The target is a PQQ-like beta-propeller repeat protein from the PVC group.

Target sequence: MTAGHGLWRLSKGSNVSSPVYHDGHLYFAHENLGVVNCVEARTGKIVYEERLTPSPGQIYSSPVLADGKLYYVSRRGSVFVLAAKPTFEQLARNDLGDRTTFNASPALADGRLLLRSDQFLYCIGQ

Starting minibinder: GRKKGKLVIFADGFFGKDKNAKPNPKNLLFNPPPIFVVEIEAETEEELLKKLEEAYEEYKRRR

The predicted pose of the binder on its target:
């Protein structure tokens, strides 16, 4: 999926995850820079470009949007939770203590986050 | 081989704070422990997912 409905395209040279659309905006992560973006979908104007804390390492998967939140999952299994709005607000960062790699895209179902590492399928709830 | 999964429950913090609470960037460096963990095995991925869903629903009923 190209960003911005064909009105513009991403540039800057770094690979980025496939973006997620929400309320006129696109949200995505740079693969290696530890940075997440929010851009206006029509124009490509950067609304925010902010560093996740602590540095996530690599993020290859697309974020998951659910219930007003964005979930970014790093290959190391850190889950960064942001508010799904055009103002940068990191709400949480969590690790599962798994020393293997998380390469698959996360999924959300009925209030649960599904993550797969090389060892386990995690079903994370509250 | 058998398929392995874990149901992992957090009190809060994993999914972010209440939308009315102000985030504290220093608190984002904490990795709170889960309050409930159970490991599940199954013969297939489909069975594993079903068991994980059932375990979650049972957990929710007991709260």
């Amino acid at each position: 999926m190209t960003a911005g409905h064909g009105l513009w395209r991403l540039s800057k040279g770094s690979n980025v995850s496939s973006p997620v659309y929400h309320d006129g905006h696109l949200y995505f992560a740079h693969e290696n820079l530890g940075v997440v973006n929010c851009v206006e979908a029509r124009t490509g104007k950067i609304v925010y470009e902010e560093r996740l804390t602590p540095s996530p390492g690599q993020i290859y998967s697309s974020p998951v949007l659910a219930d007003g939140k964005l979930y970014y999952v790093s290959r190391r299994g850190s889950v960064f939770v942001l508010a799904a709005k055009p103002t940068f607000e990191q709400l949480a960062r969590n690790d599962l203590g798994d020393r293997t790699t998380f390469n698959a895209s996360p999924a959300l179902a009925d209030g649960r986050l599904l993550l797969r590492s090389d060892q386990f399928l995690y079903c994370i709830g509250q | 081989g058998r398929k392995k999964g874990k149901l992992v429950i957090f009190a809060d913090g994993f999914f972010g704070k209440d939308k009315n609470a102000k985030p504290n960037p220093k608190n984002l460096l904490f990795n709170p422990p889960p309050i409930f963990v159970v490991e599940i095995e199954a013969e297939t991925e489909e069975e594993l997912l079903k068991k994980l869903e059932e375990a979650y629903e049972e957990y929710k009923r007991r709260r």

All structures and binding outcomes here are computed predictions, not measurements.

## Round 1: Positions 6 and 31

Honestly, the binder's Lys6→Glu + Asn31→Asp mutant looks like a big step backward in predicted binding. In the starting design, Lys6 lies against the target's Phe120 and Tyr122, and Asn31 against its Asn94. With both made acidic, no reliable bound structure emerges, so neither change can be singled out.

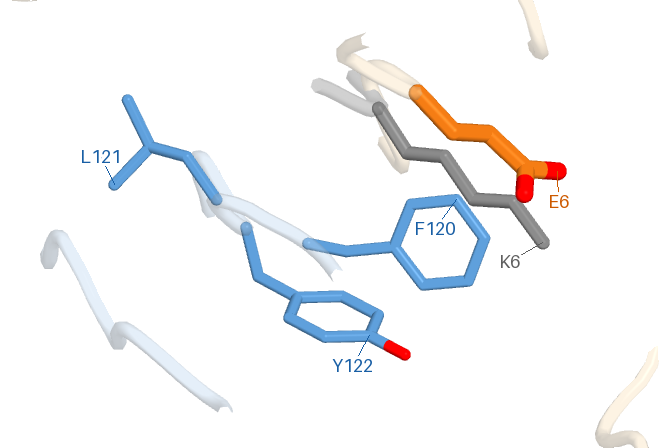
Lys6→Glu near the target's Phe120, Leu121 and Tyr122, with the old side chain gray, the new one orange and target residues blue. Only one of the repeated predictions is pictured each time, with dashes for its possible hydrogen bonds; some don't hold up in repeat predictions, and the text doesn't count them.

## Round 2: Positions 4 and 31

Lys4→Arg + Asn31→Thr is predicted to favor binding. Arg4 keeps lysine's contact with the target's Phe120 and its backbone hydrogen bond to Leu121. Thr31 still touches the target's Asn94 and adds a hydrogen bond to the Asp95 backbone, which may steady the binder's loop. Both changes carry forward into the current lead.

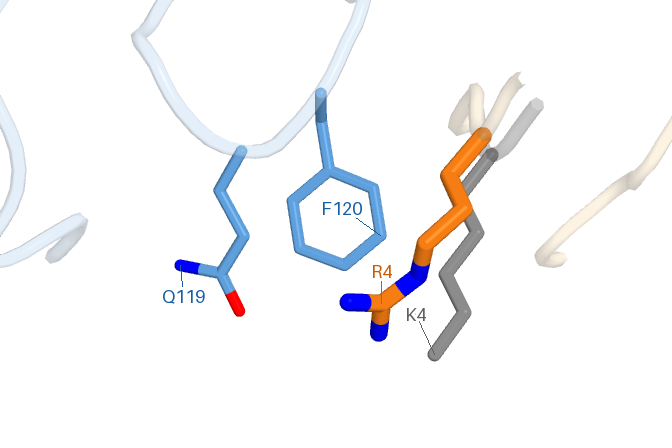
Lys4→Arg beside the target's Gln119 and Phe120.

## Round 3: Positions 48 and 52

Given Leu48→Tyr + Leu52→Ile, predicted binding drops sharply. Both helix leucines cover the target's Leu121. Tyr48 keeps that contact and adds a hydrogen bond, but Ile52 holds only the target's Cys123. The binder's Leu49 also leaves Leu121, and its Glu45 loses a salt bridge to the target's Arg116. The new shapes may seat the helix poorly.

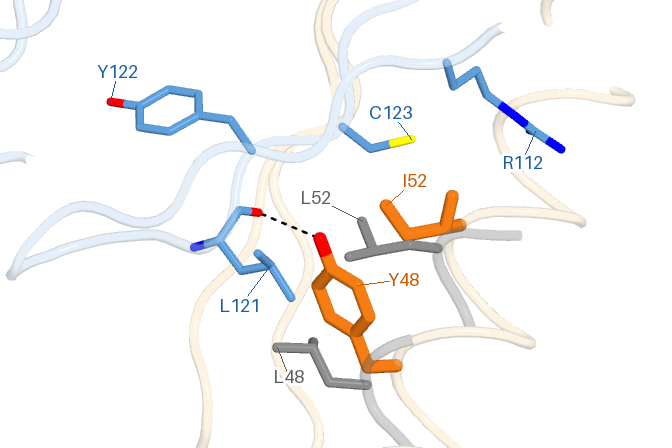
Leu48→Tyr + Leu52→Ile with the target's Arg112, Leu121, Tyr122 and Cys123.

## Round 4: Positions 10 and 14

Next is Phe10→Leu + Phe14→Met, and modelled binding deteriorates. Leu10 preserves the old contacts. Phe14, however, reaches the target's Val79, Asn94, Leu113 and Ile124, while Met14 touches only Asn94. A flexible chain probably fills this largely hydrophobic site less well than a flat ring.

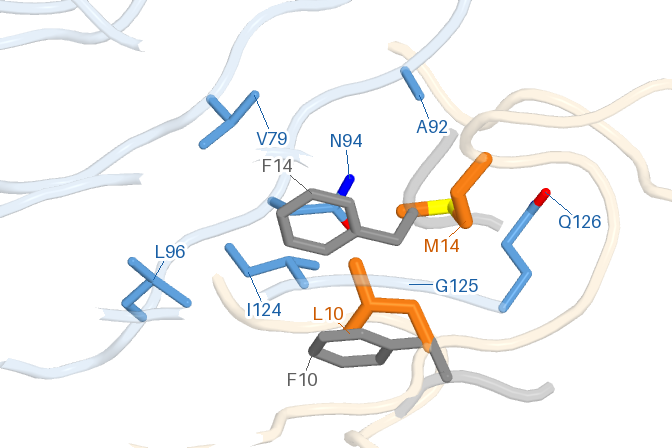
Phe10→Leu + Phe14→Met among target residues including Val79, Asn94 and Ile124.

## Round 5: Positions 6 and 53

The way I see it, Lys6→Glu + Glu53→Gln is a predicted loss. Gln53 removes a negative charge near the target's Asp110, which ought to help. Glu6 keeps its backbone hydrogen bonds but loses the target's Phe120, suggesting that lysine's long chain suits that aromatic surface better.

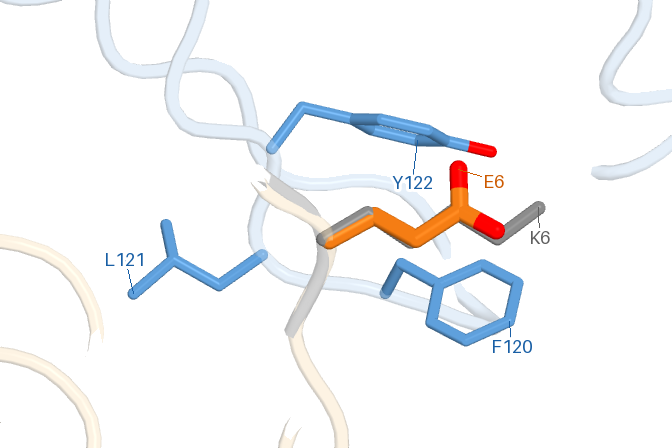
Lys6→Glu against the target's Phe120, Leu121 and Tyr122.

## Round 6: Positions 48 and 53

The Leu48→Ile + Glu53→Asp variant is predicted to perform on par with the current lead. Ile48 covers the target's Leu121 just as leucine does. Asp53 trades proximity to the target's Asp110 for a salt bridge with Arg112, yet the pair brings no net gain and is not kept.

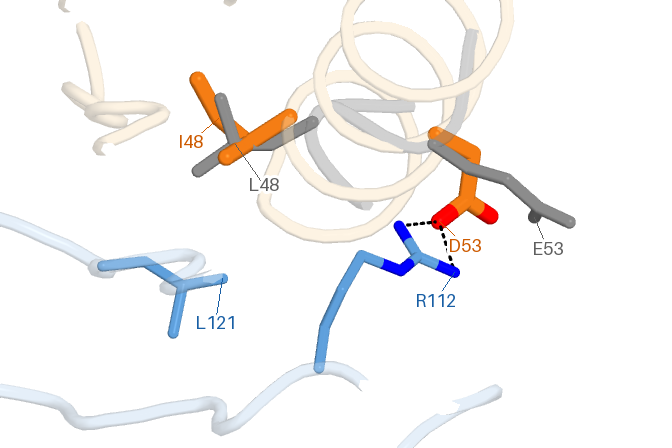
Leu48→Ile + Glu53→Asp with the target's Arg112 and Leu121.

## Round 7: Positions 10 and 31

Phe10→Ile + Thr31→His looks like a major setback in the model. Ile10 remains hydrogen-bonded to the target's Gly125 but loses Ile124. His31 only grazes the target's Asn94 and gives up threonine's bond to Asp95. The binder's Phe14 also loses its hydrogen bond to Asn94, so the loop may be loosening.

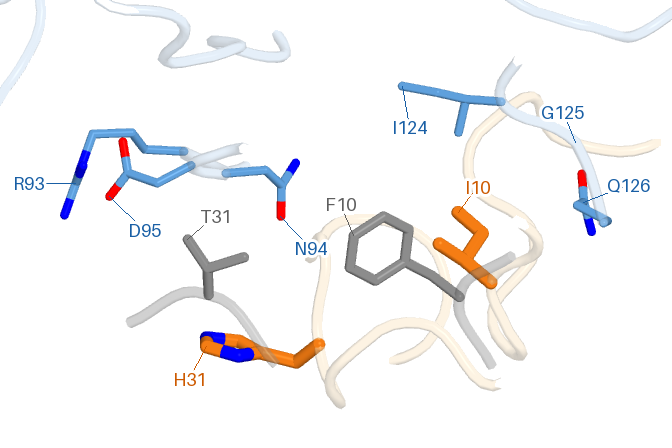
Phe10→Ile + Thr31→His near the target's Asn94, Asp95, Ile124 and Gly125.

## Round 8: Positions 9 and 16

Ile9→Ser + Gly16→Met strongly disfavors predicted binding. Little Ser9 hardly reaches the target's Gly125 and Gln126, which isoleucine covers. Met16 gains a backbone hydrogen bond to the target's Lys69, but the binder's Phe10, Phe14 and Phe15 each lose one. Lost strand packing or lost glycine flexibility could be responsible.

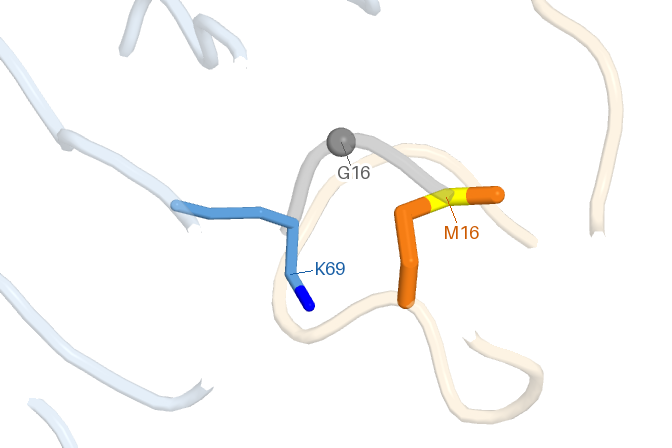
Gly16→Met by the target's Lys69, with the old binder overlaid on the new pose.

## Round 9: Positions 7 and 49

With Leu7→Val + Leu49→Trp, computed binding stays level. The shorter Val7 nearly loses the target's Cys123, while the larger Trp49 keeps its Leu121 and adds Leu114. The effects may cancel, and the current lead stays.

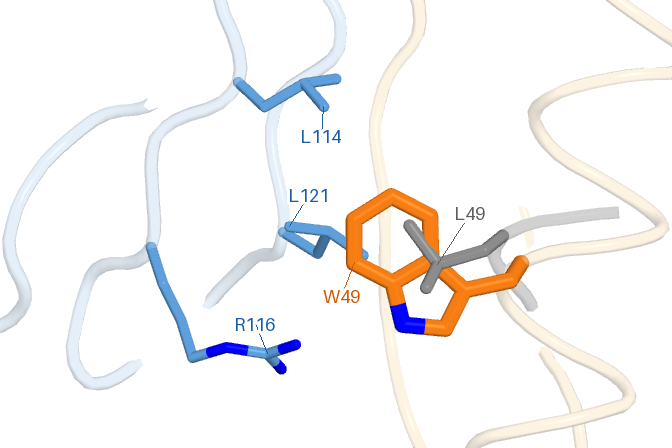
Leu49→Trp with the target's Leu114, Arg116 and Leu121.

## Round 10: Positions 8 and 27

For Val8→Ile + Asn27→Ser, predicted binding is essentially unchanged. Ile8 retains the strand's backbone bonds to the target's Cys123 and Gly125 and adds contact with Tyr122. Residue 27 merely brushes the target's Arg93 either way. Neither change is kept.

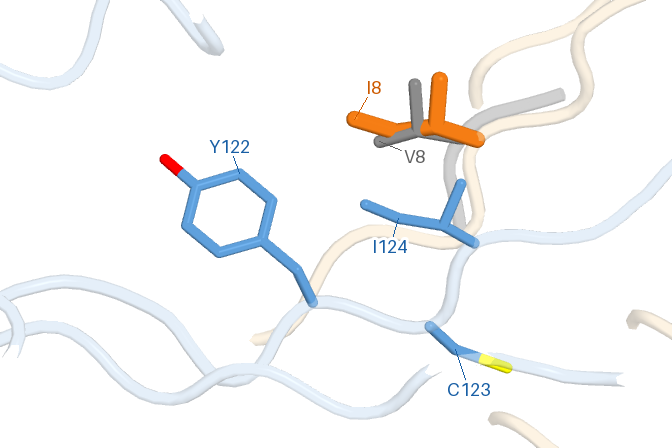
Val8→Ile beside the target's Tyr122, Cys123 and Ile124.

## Round 11: Positions 10 and 13

As I read the prediction, Phe10→Gln + Gly13→Leu is a gain. Gln10 keeps phenylalanine's contacts with the target's Ile124 and Gly125, and Leu13 only skims its Ala92. The additions lie elsewhere: the binder's Val8 meets Ile124, its Asp12 hydrogen-bonds to the target's Gln126, and its Lys17 forms a salt bridge with the target's Asp67. The pair may reshape the loop favorably, and both changes join the current lead.

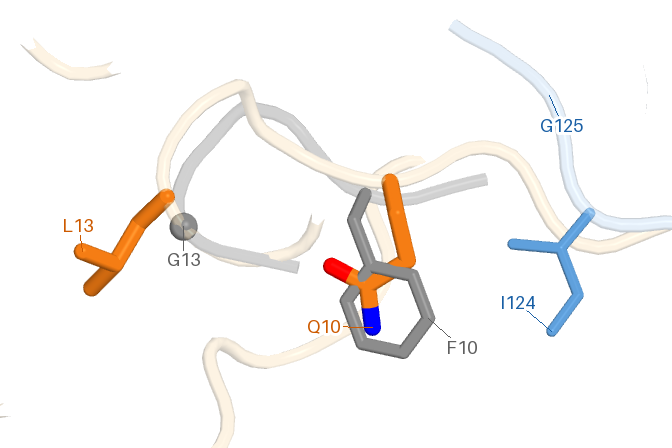
Phe10→Gln + Gly13→Leu near the target's Ile124 and Gly125.

## Round 12: Positions 32 and 53

The Pro32→Gly + Glu53→Asp variant performs far worse than the current lead in the model. Asp53 again pairs with the target's Arg112, and residue 32 has little contact before or after. Yet the binder shifts, and its Asp12 and Phe14 lose hydrogen bonds. Since Asp53 is tolerated in round 6, I suspect the loss of proline's rigidity.

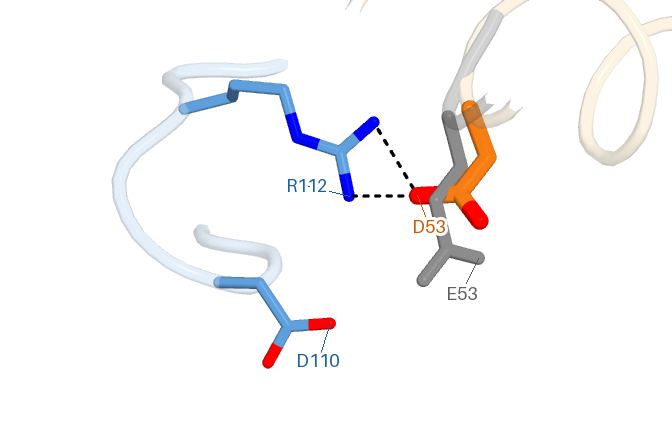
Glu53→Asp with the target's Asp110 and Arg112.

## Round 13: Positions 14 and 32

Frankly, Phe14→Pro + Pro32→Gly looks like a large predicted step backward. Phe14 touches the target's Asn94, Leu96 and Ile124, whereas Pro14 has no stable contact, and Gly32 remains peripheral. The binder moves, and its Phe15 leaves the target's Tyr71, Ile124 and Gly125. Moving the proline plausibly distorts both loops.

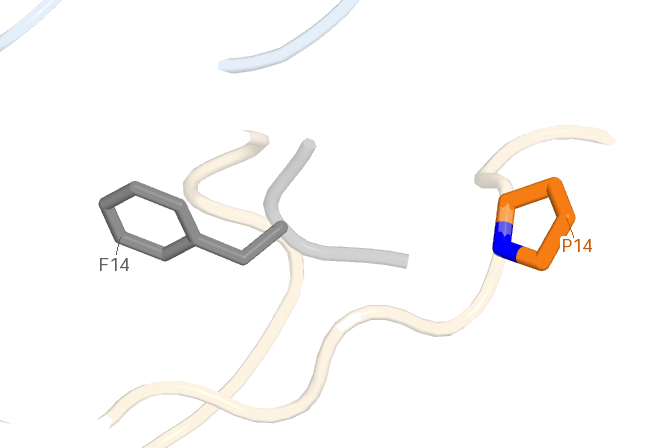
Phe14→Pro with the old binder overlaid on the new pose, and no target residue close enough to draw.

## Round 14: Positions 15 and 29

Phe15→Leu + Leu29→Pro weighs heavily against predicted binding. Phe15 spans the target's Tyr71, Ile124, Gly125 and Gln126, but in a shifted pose Leu15 finds only Leu91. Pro29 loses leucine's contact with the target's Pro54. The missing ring and a proline in a helix are both plausible causes.

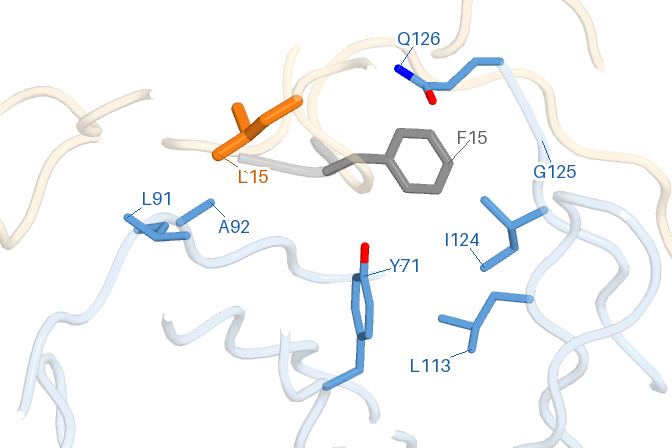
Phe15→Leu among target residues including Tyr71, Leu91 and Ile124.

## Round 15: Positions 10 and 14

Given Gln10→Phe + Phe14→Pro, modelled binding falls steeply. Phe10 keeps glutamine's contacts and adds the target's Leu96. Pro14 abandons the old site for the target's Tyr71, Val81 and Ala92, and the binder's Asp12 and Phe15 lose hold of Gln126. The new contacts apparently cannot replace the original anchor.

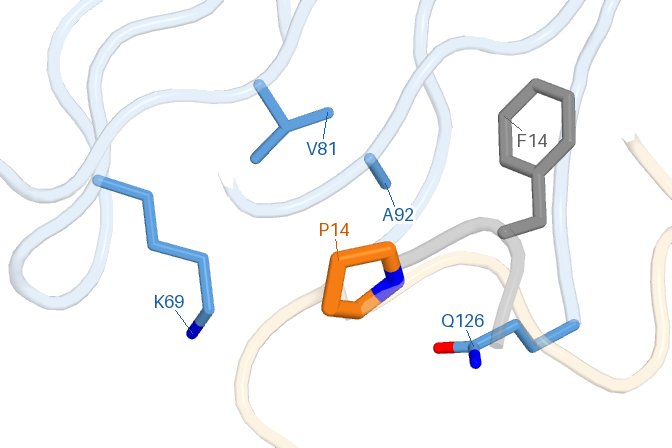
Phe14→Pro near the target's Lys69, Val81, Ala92 and Gln126, with the old binder overlaid on the new pose.

## Round 16: Positions 7 and 10

For Leu7→Phe + Gln10→Phe, computed binding deteriorates badly. Phe7 still touches the target's Cys123. Phe10 turns to its Asn94 and Leu96, giving up Ile124 and the backbone bond to Gly125. The starting design accommodates Phe10, so the trouble may lie with Phe7 or with having the ring alongside the binder's Leu13.

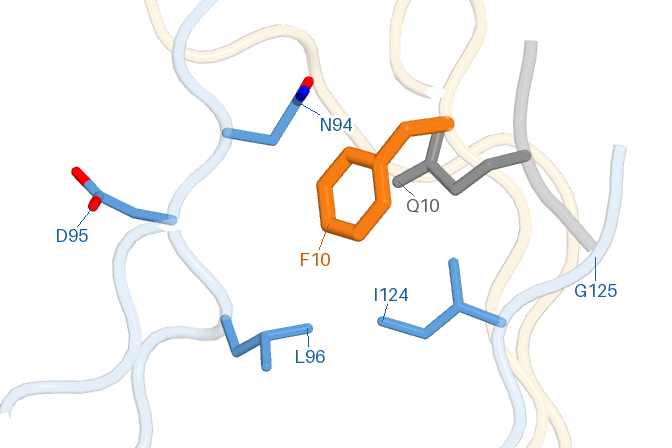
Gln10→Phe with the target's Asn94, Leu96, Ile124 and Gly125.

## Round 17: Positions 6 and 15

To my eye, Lys6→Asp + Phe15→Tyr is a severe predicted loss. No dependable complex emerges, so there are no new contacts to read. Short Asp6 may fail to cover the target's Phe120 and Tyr122, consistent with the glutamate variants. Tyrosine's hydroxyl could also be unwelcome where Phe15 meets the target's Tyr71 and Ile124.

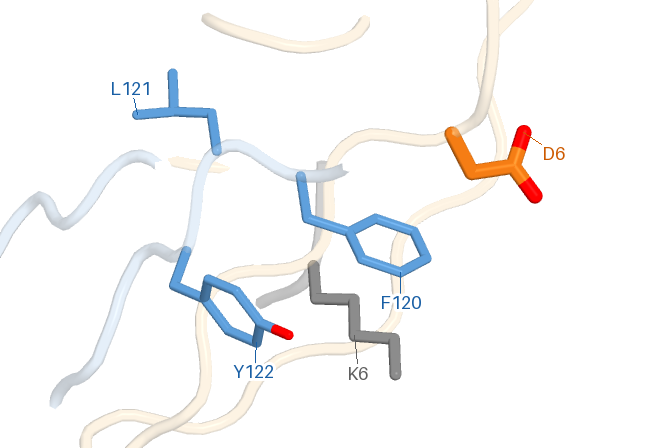
Lys6→Asp by the target's Phe120, Leu121 and Tyr122, with the variant overlaid on the earlier design's pose.

## Round 18: Positions 14 and 53

The Phe14→Ile + Glu53→Met variant is predicted to perform far below the current lead. Met53 removes the charge near the target's Asp110 and rests on Arg112 and Leu114. Ile14 leaves phenylalanine's site for the target's Lys69, Val81, Leu91 and Ala92, and the binder's Asp12 and Lys17 lose their links to Gln126 and Asp67. Hydrophobicity alone seems insufficient at position 14.

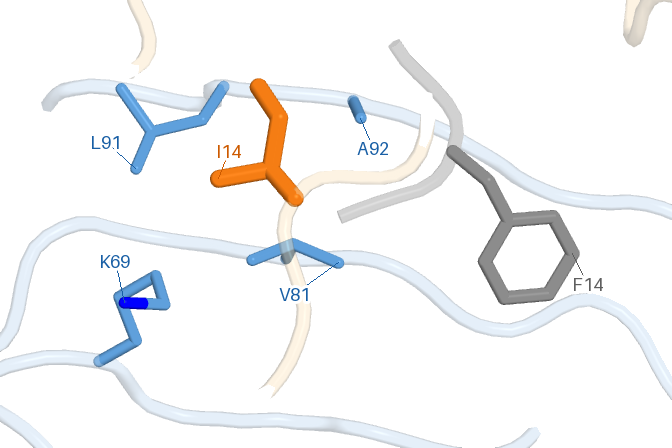
Phe14→Ile near the target's Lys69, Val81, Leu91 and Ala92, with the old binder overlaid on the new pose.

## Round 19: Positions 29 and 49

Honestly, Leu29→His + Leu49→Met looks like a wash in the prediction. His29 touches the target's Pro54, and Met49 its Leu114 and Leu121, just as the leucines do. The current lead stands.

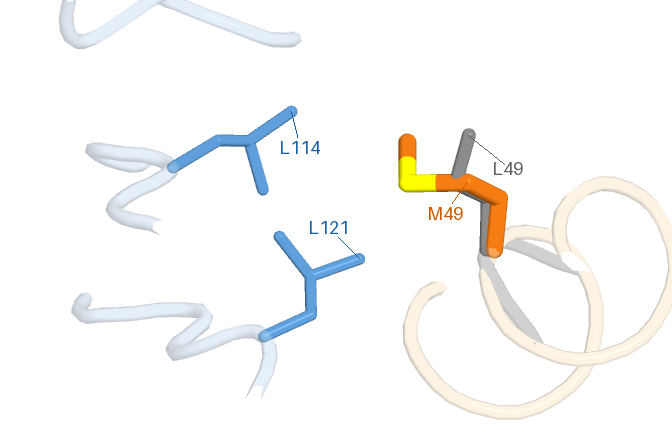
Leu49→Met with the target's Leu114 and Leu121.

## What this target wants

The best design comes from round 11 and carries Lys4→Arg + Phe10→Gln + Gly13→Leu + Asn31→Thr.

Final sequence: GRKRGKLVIQADLFFGKDKNAKPNPKNLLFTPPPIFVVEIEAETEEELLKKLEEAYEEYKRRR

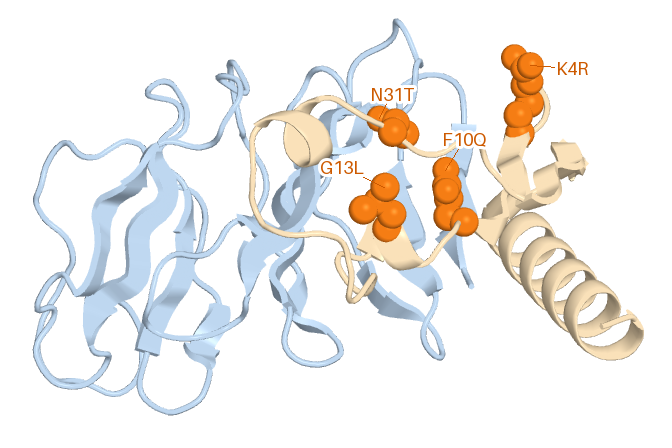
The final complex, with the target pale blue, the binder pale orange and side chains that differ from the start as orange spheres.

The predictions favor a binder strand, residues 4 to 10, whose backbone pairs with the target's Leu121, Cys123 and Gly125. Long, basic side chains at 4 and 6 lie over the target's Phe120, and Ile9 covers its Gly125 and Gln126. In the following loop, the predictions favor phenylalanines at 14 and 15 around the target's Ile124. Gln10 and Leu13 are favored as a pair, as are Arg4 and Thr31.

On the binder's long helix, hydrophobic residues at 48, 49 and 52 cover the target's Leu121. Position 49 tolerates methionine or tryptophan, while relieving the like-charge pairing at 53 never yields a better variant.

Because the changes come in pairs, the warnings are inferences. Still, the predictions argue against acids at binder position 6, against replacing Phe14 or Phe15, and against swapping Pro32 for glycine.